Client: The target is an endonuclease from Rickettsiaceae, possibly a single domain of it: MTFFVSCKFMKQPIVYIVTNKKNGILYTGVTSNLIKRVYQHKNDIIRGFSKKYNCKILVFYEIHETMNSVINREKQIKAGSRDKKIKLIEQTNINWDDLYNEIIL

The starting design is a 66-residue minibinder: DQQERVMAKIQEIMRKARQNINLPEQIAEARRLQEIVKDSDDPEDIFQYALLQEIIEKIQKKIAAQ

Co-folded model of the target and the binder:
Amino acid sequence: MTFFVSCKFMKQPIVYIVTNKKNGILYTGVTSNLIKRVYQHKNDIIRGFSKKYNCKILVFYEIHETMNSVINREKQIKAGSRDKKIKLIEQTNINWDDLYNEIIL
Amino acid sequence: DQQERVMAKIQEIMRKARQNINLPEQIAEARRLQEIVKDSDDPEDIFQYALLQEIIEKIQKKIAAQ
């Protein structure tokens, strides 16, 4: 669904998954500006688990209307098994392509 | 404020570039915006500069593929 004049990747609550390689380490996070958050991952600005394991490839995202909805979804995804996370990624991104290119241009 | 104005212009460049509208002009506008935000230690300005650089490189690849 097209949003009005604003880029949805910069103003909507989004749950996302970054990885270091196909079938690699998975990091789940939430943000209201996906482009900026992935930029921060790619430039080692985000500290912690994703930096430790070099998780910089955007392989999944899901846009939500509210912060409550996205936080609940994040908890659901994080509580799931690795296999469930892989199935979630591959439902829309079978090849684990870096989706950063499509959210930029 | 400046950062909001620059971000709005970035979004317009991205919209036009996705539609292949006047690609060389979008590069020129992106570089003009980089001049506005360059040489700053403000994290948002640094991000905007880097994003504009990514956009320029992707537009250059689109032109080269034509």

How does it sit?

Consultant: It uses its first and third helices. On helix 1, Met7 and Gln11 lie against target Met10, with Gln11 also reaching Cys7. Binder Met14, Ala17 and Arg18 gather around the target's last residues, Ile103, Ile104 and Leu105. On helix 3, Glu44 forms a salt bridge with target Lys36, while Phe47, Ala50 and Leu51 cover the target helix bearing Ile35, Lys36 and Tyr39. Binder Leu51 and Lys58 also meet target Ile104. All structures and outcomes here are computed, and none is confirmed by experiment.

Client: Take Ala28Glu + Ala50Pro + Lys58Leu. Ala28, on helix 2, has no steady contact, and Ala50 touches target Tyr39. Lys58 hydrogen-bonds to target Asn101 and lies along Ile104 and Leu105.

Consultant: It ranks far worse than the start, with no reliable placement on the target. Proline may disrupt helix 3, though this candidate cannot separate the swaps.

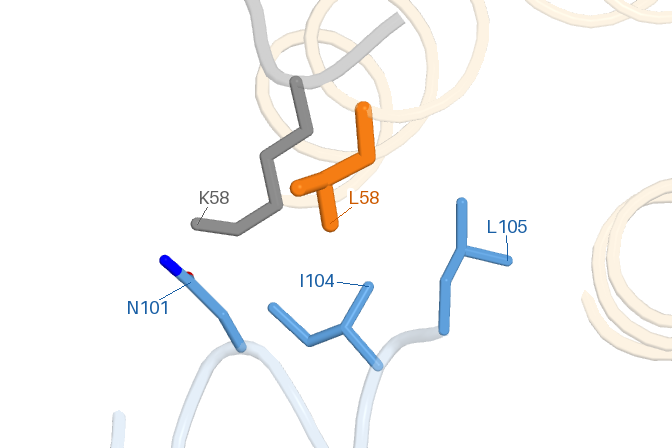
Lys58Leu near target Asn101, Ile104 and Leu105, with the old side chain gray, the new one orange and target residues blue. Dashes in these pictures mark polar contacts in a single prediction; a bond that most other predictions lack is treated as absent in the text.

Client: What about Gln11Met + Ile46Trp + Phe47Trp? Gln11 meets target Cys7 and Met10, Ile46 grazes target Tyr39, and Phe47 rests on target Ile35, Lys36 and Tyr39.

Consultant: By the model, it is far less likely to bind. No dependable pose emerges. Adjacent tryptophans might crowd the interface, or the glutamine might matter.

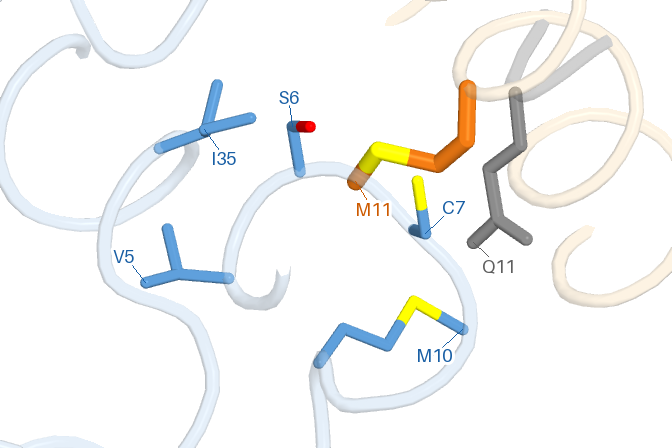
Gln11Met beside target Cys7 and Met10.

Client: And Phe47Asp alone, facing that Ile35, Lys36 and Tyr39 patch?

Consultant: It is predicted to be very damaging, leaving the binder's position uncertain. A short, charged side chain probably cannot replace a ring against this largely nonpolar surface.

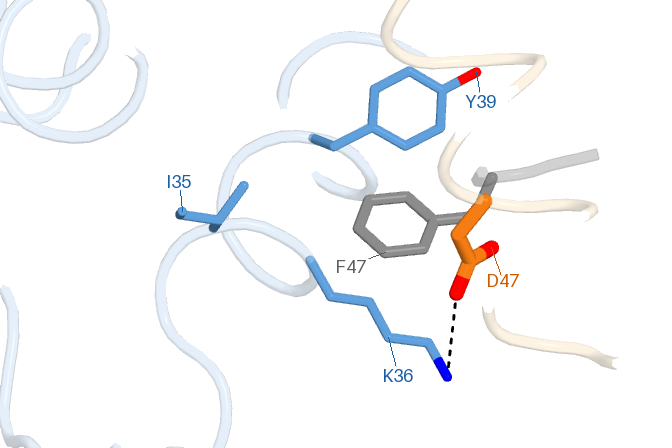
Phe47Asp with target Ile35, Lys36 and Tyr39.

Client: Binder Arg18 hydrogen-bonds to the backbone of target Ile103 and Ile104 and leans on Leu105. How does Arg18Gly fare?

Consultant: It ranks about level with the start, which stays the running best. Glycine only brushes target Leu105, so those hydrogen bonds appear dispensable.

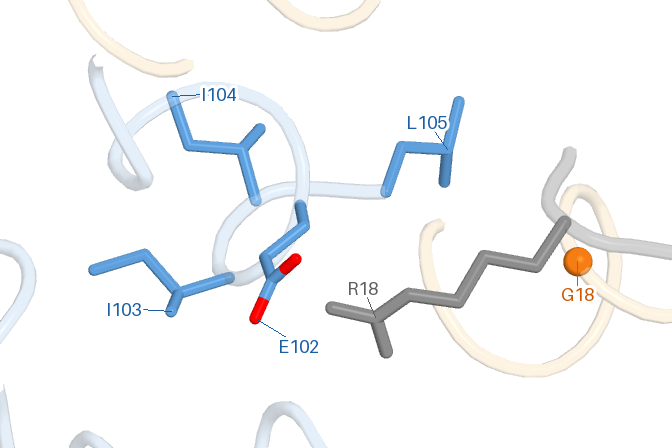
Arg18Gly near target Ile103, Ile104 and Leu105.

Client: Arg18Lys + Phe47Trp changes both that arginine and the ring against target Tyr39. What happens?

Consultant: The pair is predicted to be tolerated, with no gain to carry forward. Lys18 keeps contact with target Leu105 without the hydrogen bonds, and Trp47 covers the same residues as phenylalanine. Another aromatic ring seems to serve.

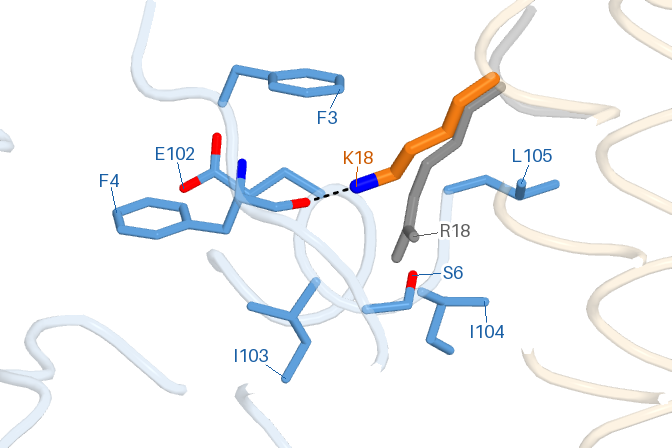
Arg18Lys with target residues including Ile103, Ile104 and Leu105.

Client: What if Phe47Gln puts a neutral amide where the ring meets target Ile35, Lys36 and Tyr39?

Consultant: That ranks far lower and yields no trustworthy pose. It suggests that aspartate's charge is not the whole problem at this position.

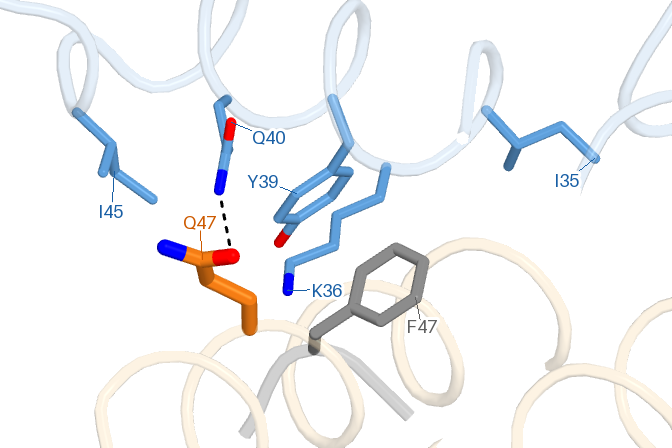
Phe47Gln among target Ile35, Lys36, Tyr39, Gln40 and Ile45.

Client: And Phe47Ile, a hydrophobic swap at the same patch?

Consultant: It is predicted to impair binding severely, again without a convincing placement. Hydrophobicity alone looks insufficient, perhaps because branched isoleucine lacks a ring's reach and flat face.

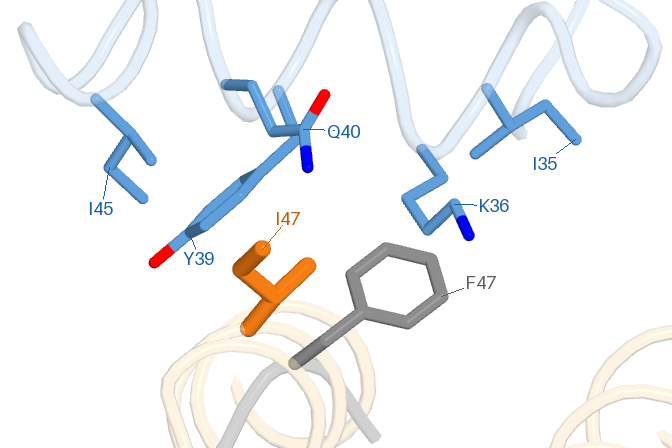
Phe47Ile among target Ile35, Lys36, Tyr39, Gln40 and Ile45.

Client: Glu54, on binder helix 3, has no steady target contact. What does Glu54Thr do?

Consultant: It ranks higher and becomes the running best. Thr54 settles against target Ile104, while binder Lys58 loses its contact there and its hydrogen bond to target Asn101. Threonine's methyl group probably suits isoleucine better than a carboxylate does.

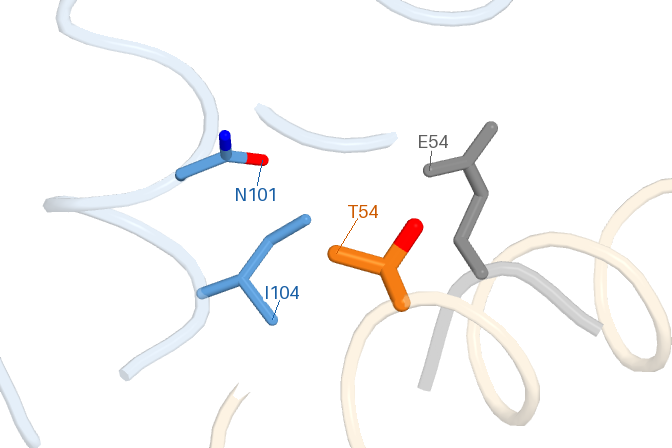
Glu54Thr beside target Asn101 and Ile104.

Client: On that background, consider Met7Gly + Leu51Tyr. Met7 has no consistent contact here, and Leu51 touches target Ile35 and Ile104.

Consultant: It ranks far below the running best, and the pose is unresolved. Tyrosine may be too bulky between the isoleucines, or glycine may loosen helix 1.

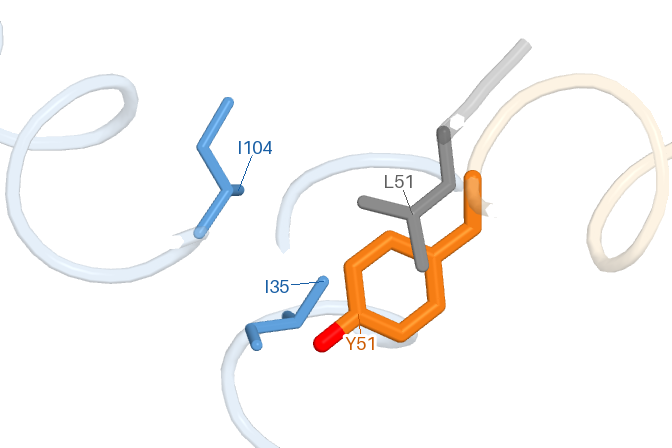
Leu51Tyr with target Ile35 and Ile104.

Client: Asn22Gly + Asp41Lys alters binder loops, where neither residue steadily touches the target. How does it do?

Consultant: It is predicted to improve binding, and both swaps join the running best. Neither new residue gains a steady contact, so the interface doesn't explain it. Easier turn geometry or altered charge might contribute.

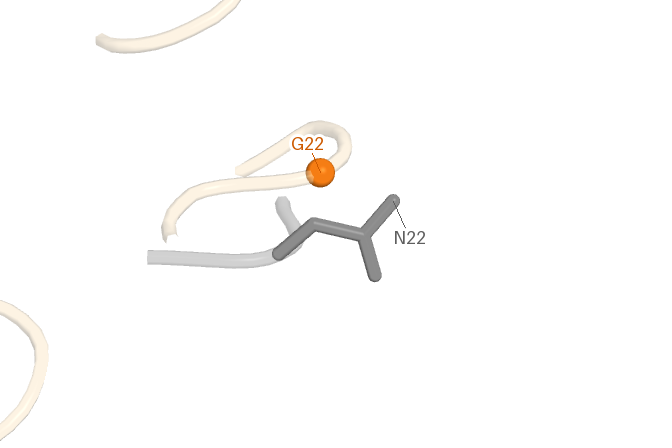
Asn22Gly, with no target residue close enough to draw.

Client: How about Gln11Met + Thr54Val + Ile55Ala? Gln11 touches target Met10, Thr54 touches target Ile104, and Ile55 skims target Ile104 and Leu105.

Consultant: The model makes it much less likely to bind and cannot place it reliably. Gln11Met recurs in a poor candidate, but losing threonine's hydroxyl or isoleucine's bulk could also be responsible.

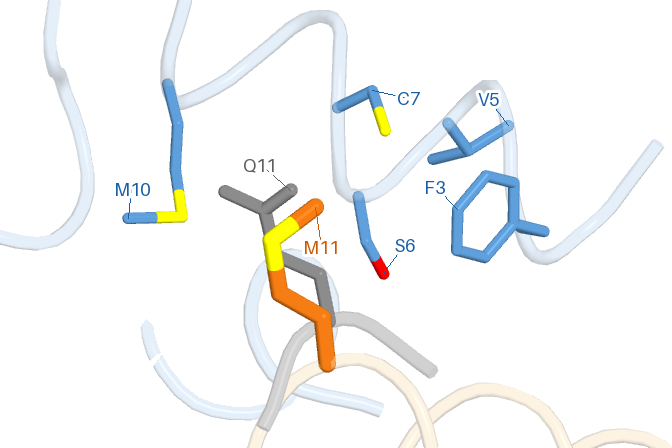
Gln11Met near target Phe3, Val5, Ser6, Cys7 and Met10.

Client: And Glu12Leu + Arg18Leu + Ala50Ile? Glu12, on helix 1, lacks a steady contact, Arg18 bonds to the target backbone, and Ala50 meets target Tyr39.

Consultant: It ranks far worse, with no clear pose. Since position 18 tolerates glycine and lysine, crowding by Ile50 is a plausible cause, though nothing isolates it.

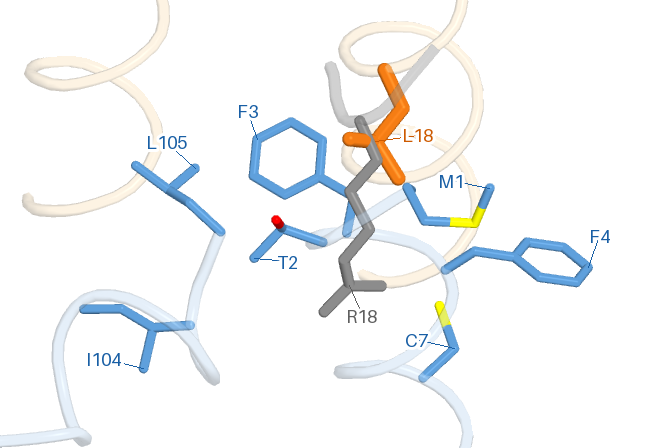
Arg18Leu with target residues including Phe3, Phe4, Ile104 and Leu105.

Client: Consider Phe47Glu + Lys58Arg + Ile59Tyr. Phe47 covers its usual patch, Lys58 touches target Asn101 and Leu105, and Ile59 just reaches that leucine.

Consultant: The combination is predicted to be highly damaging and has no credible placement. Judging by the single swaps at 47, losing the ring could be enough.

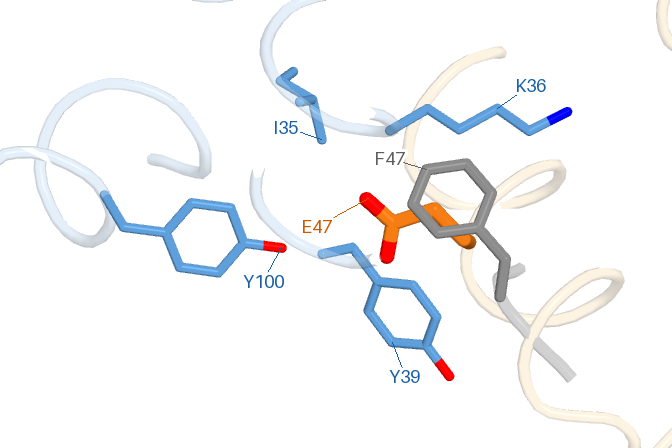
Phe47Glu with target Ile35, Lys36, Tyr39 and Tyr100.

Client: What of Asp1Ser + Lys58Leu + Ile63Leu? Lys58 lies against target Asn101 and Leu105, while Asp1 at the binder's tip and Ile63 on helix 3 lack steady contacts.

Consultant: It ranks far higher, and all three swaps enter the running best. Leu58 nestles against target Asn101, Ile104 and Leu105, and the other two still make no steady contact. Leucine's fit to this nonpolar stretch is the likeliest reason, though it never appears alone. Its earlier poor showing probably reflects the accompanying swaps.

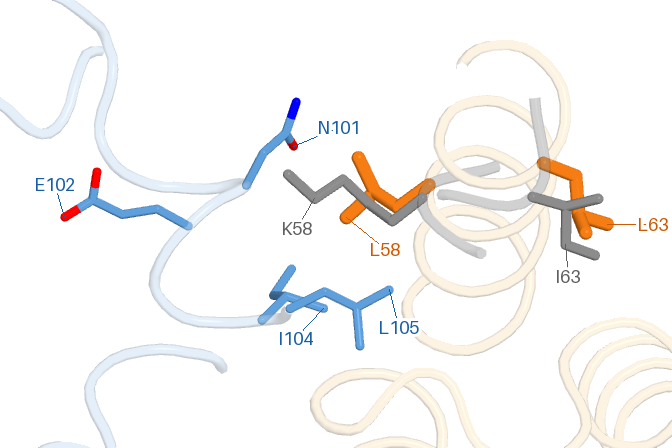
Lys58Leu and Ile63Leu with target Asn101, Glu102, Ile104 and Leu105.

Client: Phe47Gly + Ile59Val changes the ring on target Ile35, Lys36 and Tyr39 and the light touch on Leu105. What follows?

Consultant: It ranks far lower. The binder shifts, leaving Gly47 in faint contact with target Tyr39 and Asn43. Binder Ala50 leaves Tyr39, and binder Met7, Met14 and Pro43 pick up target Tyr39, Ile35 and Ile45, respectively. The ring seems to help set the binder's position.

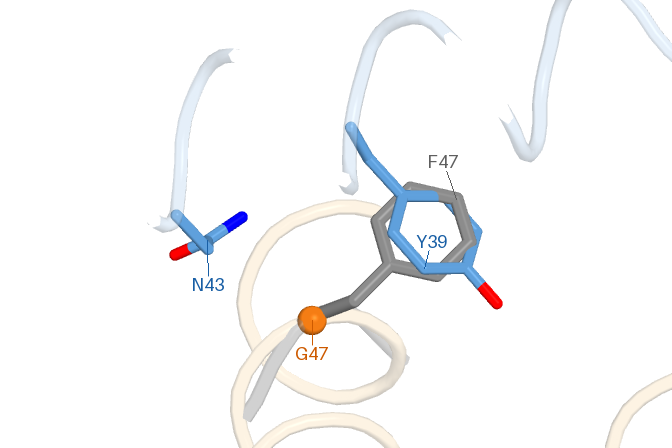
Phe47Gly near target Tyr39 and Asn43, with the old binder laid onto the new pose.

Client: And Ile59Leu alone, at that glancing contact with target Leu105?

Consultant: Its rank is essentially unchanged, so it isn't kept. Leu59 sits more fully against Leu105, but extra contact at this edge apparently adds little.

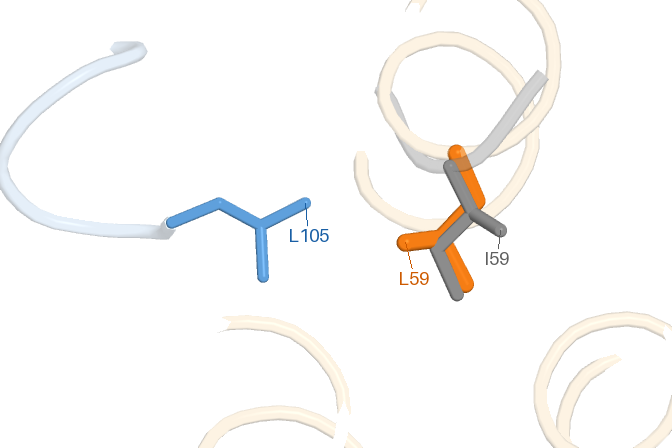
Ile59Leu beside target Leu105.

Client: Gln11Tyr + Ala50Pro replaces residues touching target Met10 and Tyr39, respectively. How does that rank?

Consultant: Far worse. Tyr11 meets target Val5 instead, and Pro50 still touches Tyr39. Binder Met7 loses target Met10, and binder Phe47 loses target Ile35. Proline may distort helix 3, or tyrosine may displace helix 1.

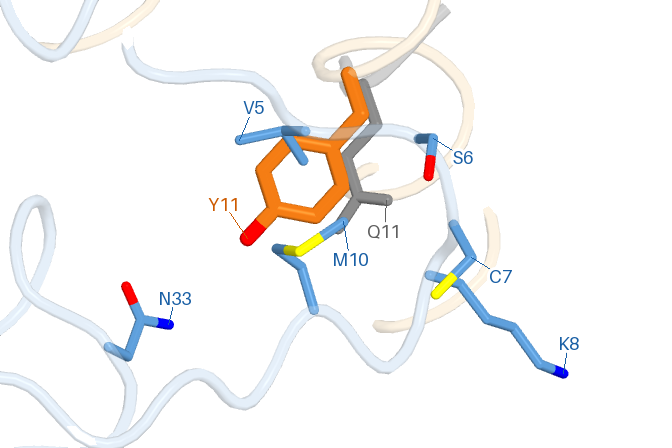
Gln11Tyr with target residues including Val5, Cys7 and Met10.

Client: What about Arg5Glu + Gln19Asn + Ala50Asp? The first two, on helix 1, have no steady contacts, and Ala50 rests on target Tyr39.

Consultant: It is predicted to be tolerated, ranking about the same, and the running best stands. Asp50 stays against Tyr39 and adds a hydrogen bond to it, so a small polar residue seems acceptable here.

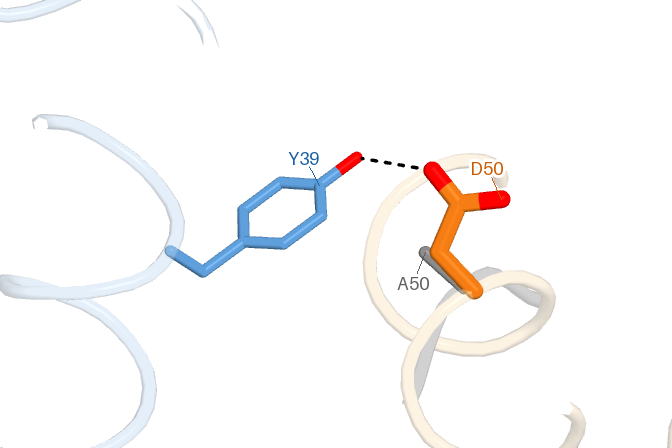
Ala50Asp beside target Tyr39.

Client: And Phe47Pro, where the ring meets target Ile35, Lys36 and Tyr39?

Consultant: By the model, it is far less likely to bind. Pro47 touches target Tyr39, Asn43 and Ile45, abandoning Ile35 and Lys36. Proline probably cannot span the patch, and it may strain the helix.

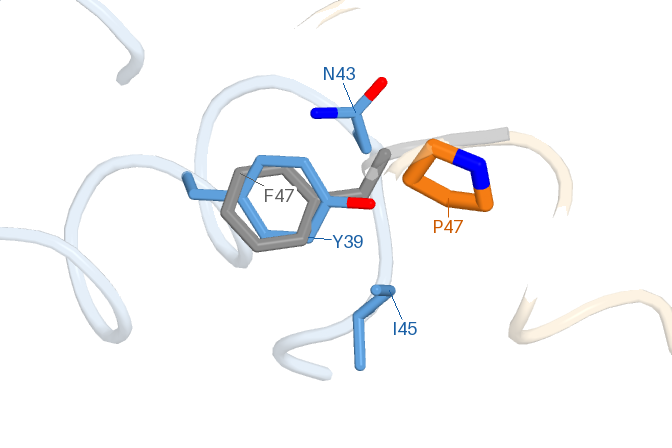
Phe47Pro near target Tyr39, Asn43 and Ile45, with the old binder laid onto the new pose.

Client: Which design is best overall?

Consultant: The one carrying Asp1Ser + Asn22Gly + Asp41Lys + Glu54Thr + Lys58Leu + Ile63Leu. It ranks far above the start, and its predicted interface is confident: SQQERVMAKIQEIMRKARQNIGLPEQIAEARRLQEIVKDSKDPEDIFQYALLQTIIELIQKKLAAQ

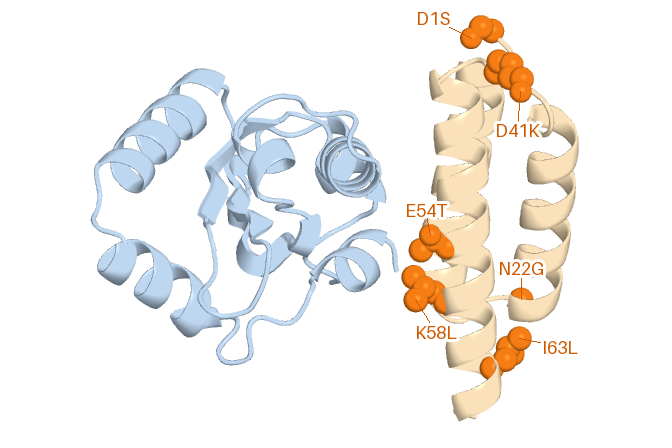
The final complex, with the target pale blue, the binder pale orange and side chains that differ from the start as orange spheres.

Client: So what does this target want from a binder?

Consultant: The predictions favor covering two largely nonpolar patches. Target Ile35, Lys36 and Tyr39 call for an aromatic ring at binder position 47, either phenylalanine or apparently tryptophan, with a small neighbor such as alanine or aspartate at 50. Target Ile104 and Leu105 favor uncharged partners: threonine at 54 and probably leucine at 58. Binder Leu51 bridges the patches. Binder Met14, Ala17 and the Glu44 salt bridge also belong to the interface, though no swap probes them, while Arg18's hydrogen bonds appear optional.

Above all, the predictions argue against a nonaromatic residue at 47. With less certainty, since these swaps come in combinations, they also disfavor proline or isoleucine at 50, tyrosine at 51, and methionine or tyrosine in place of Gln11.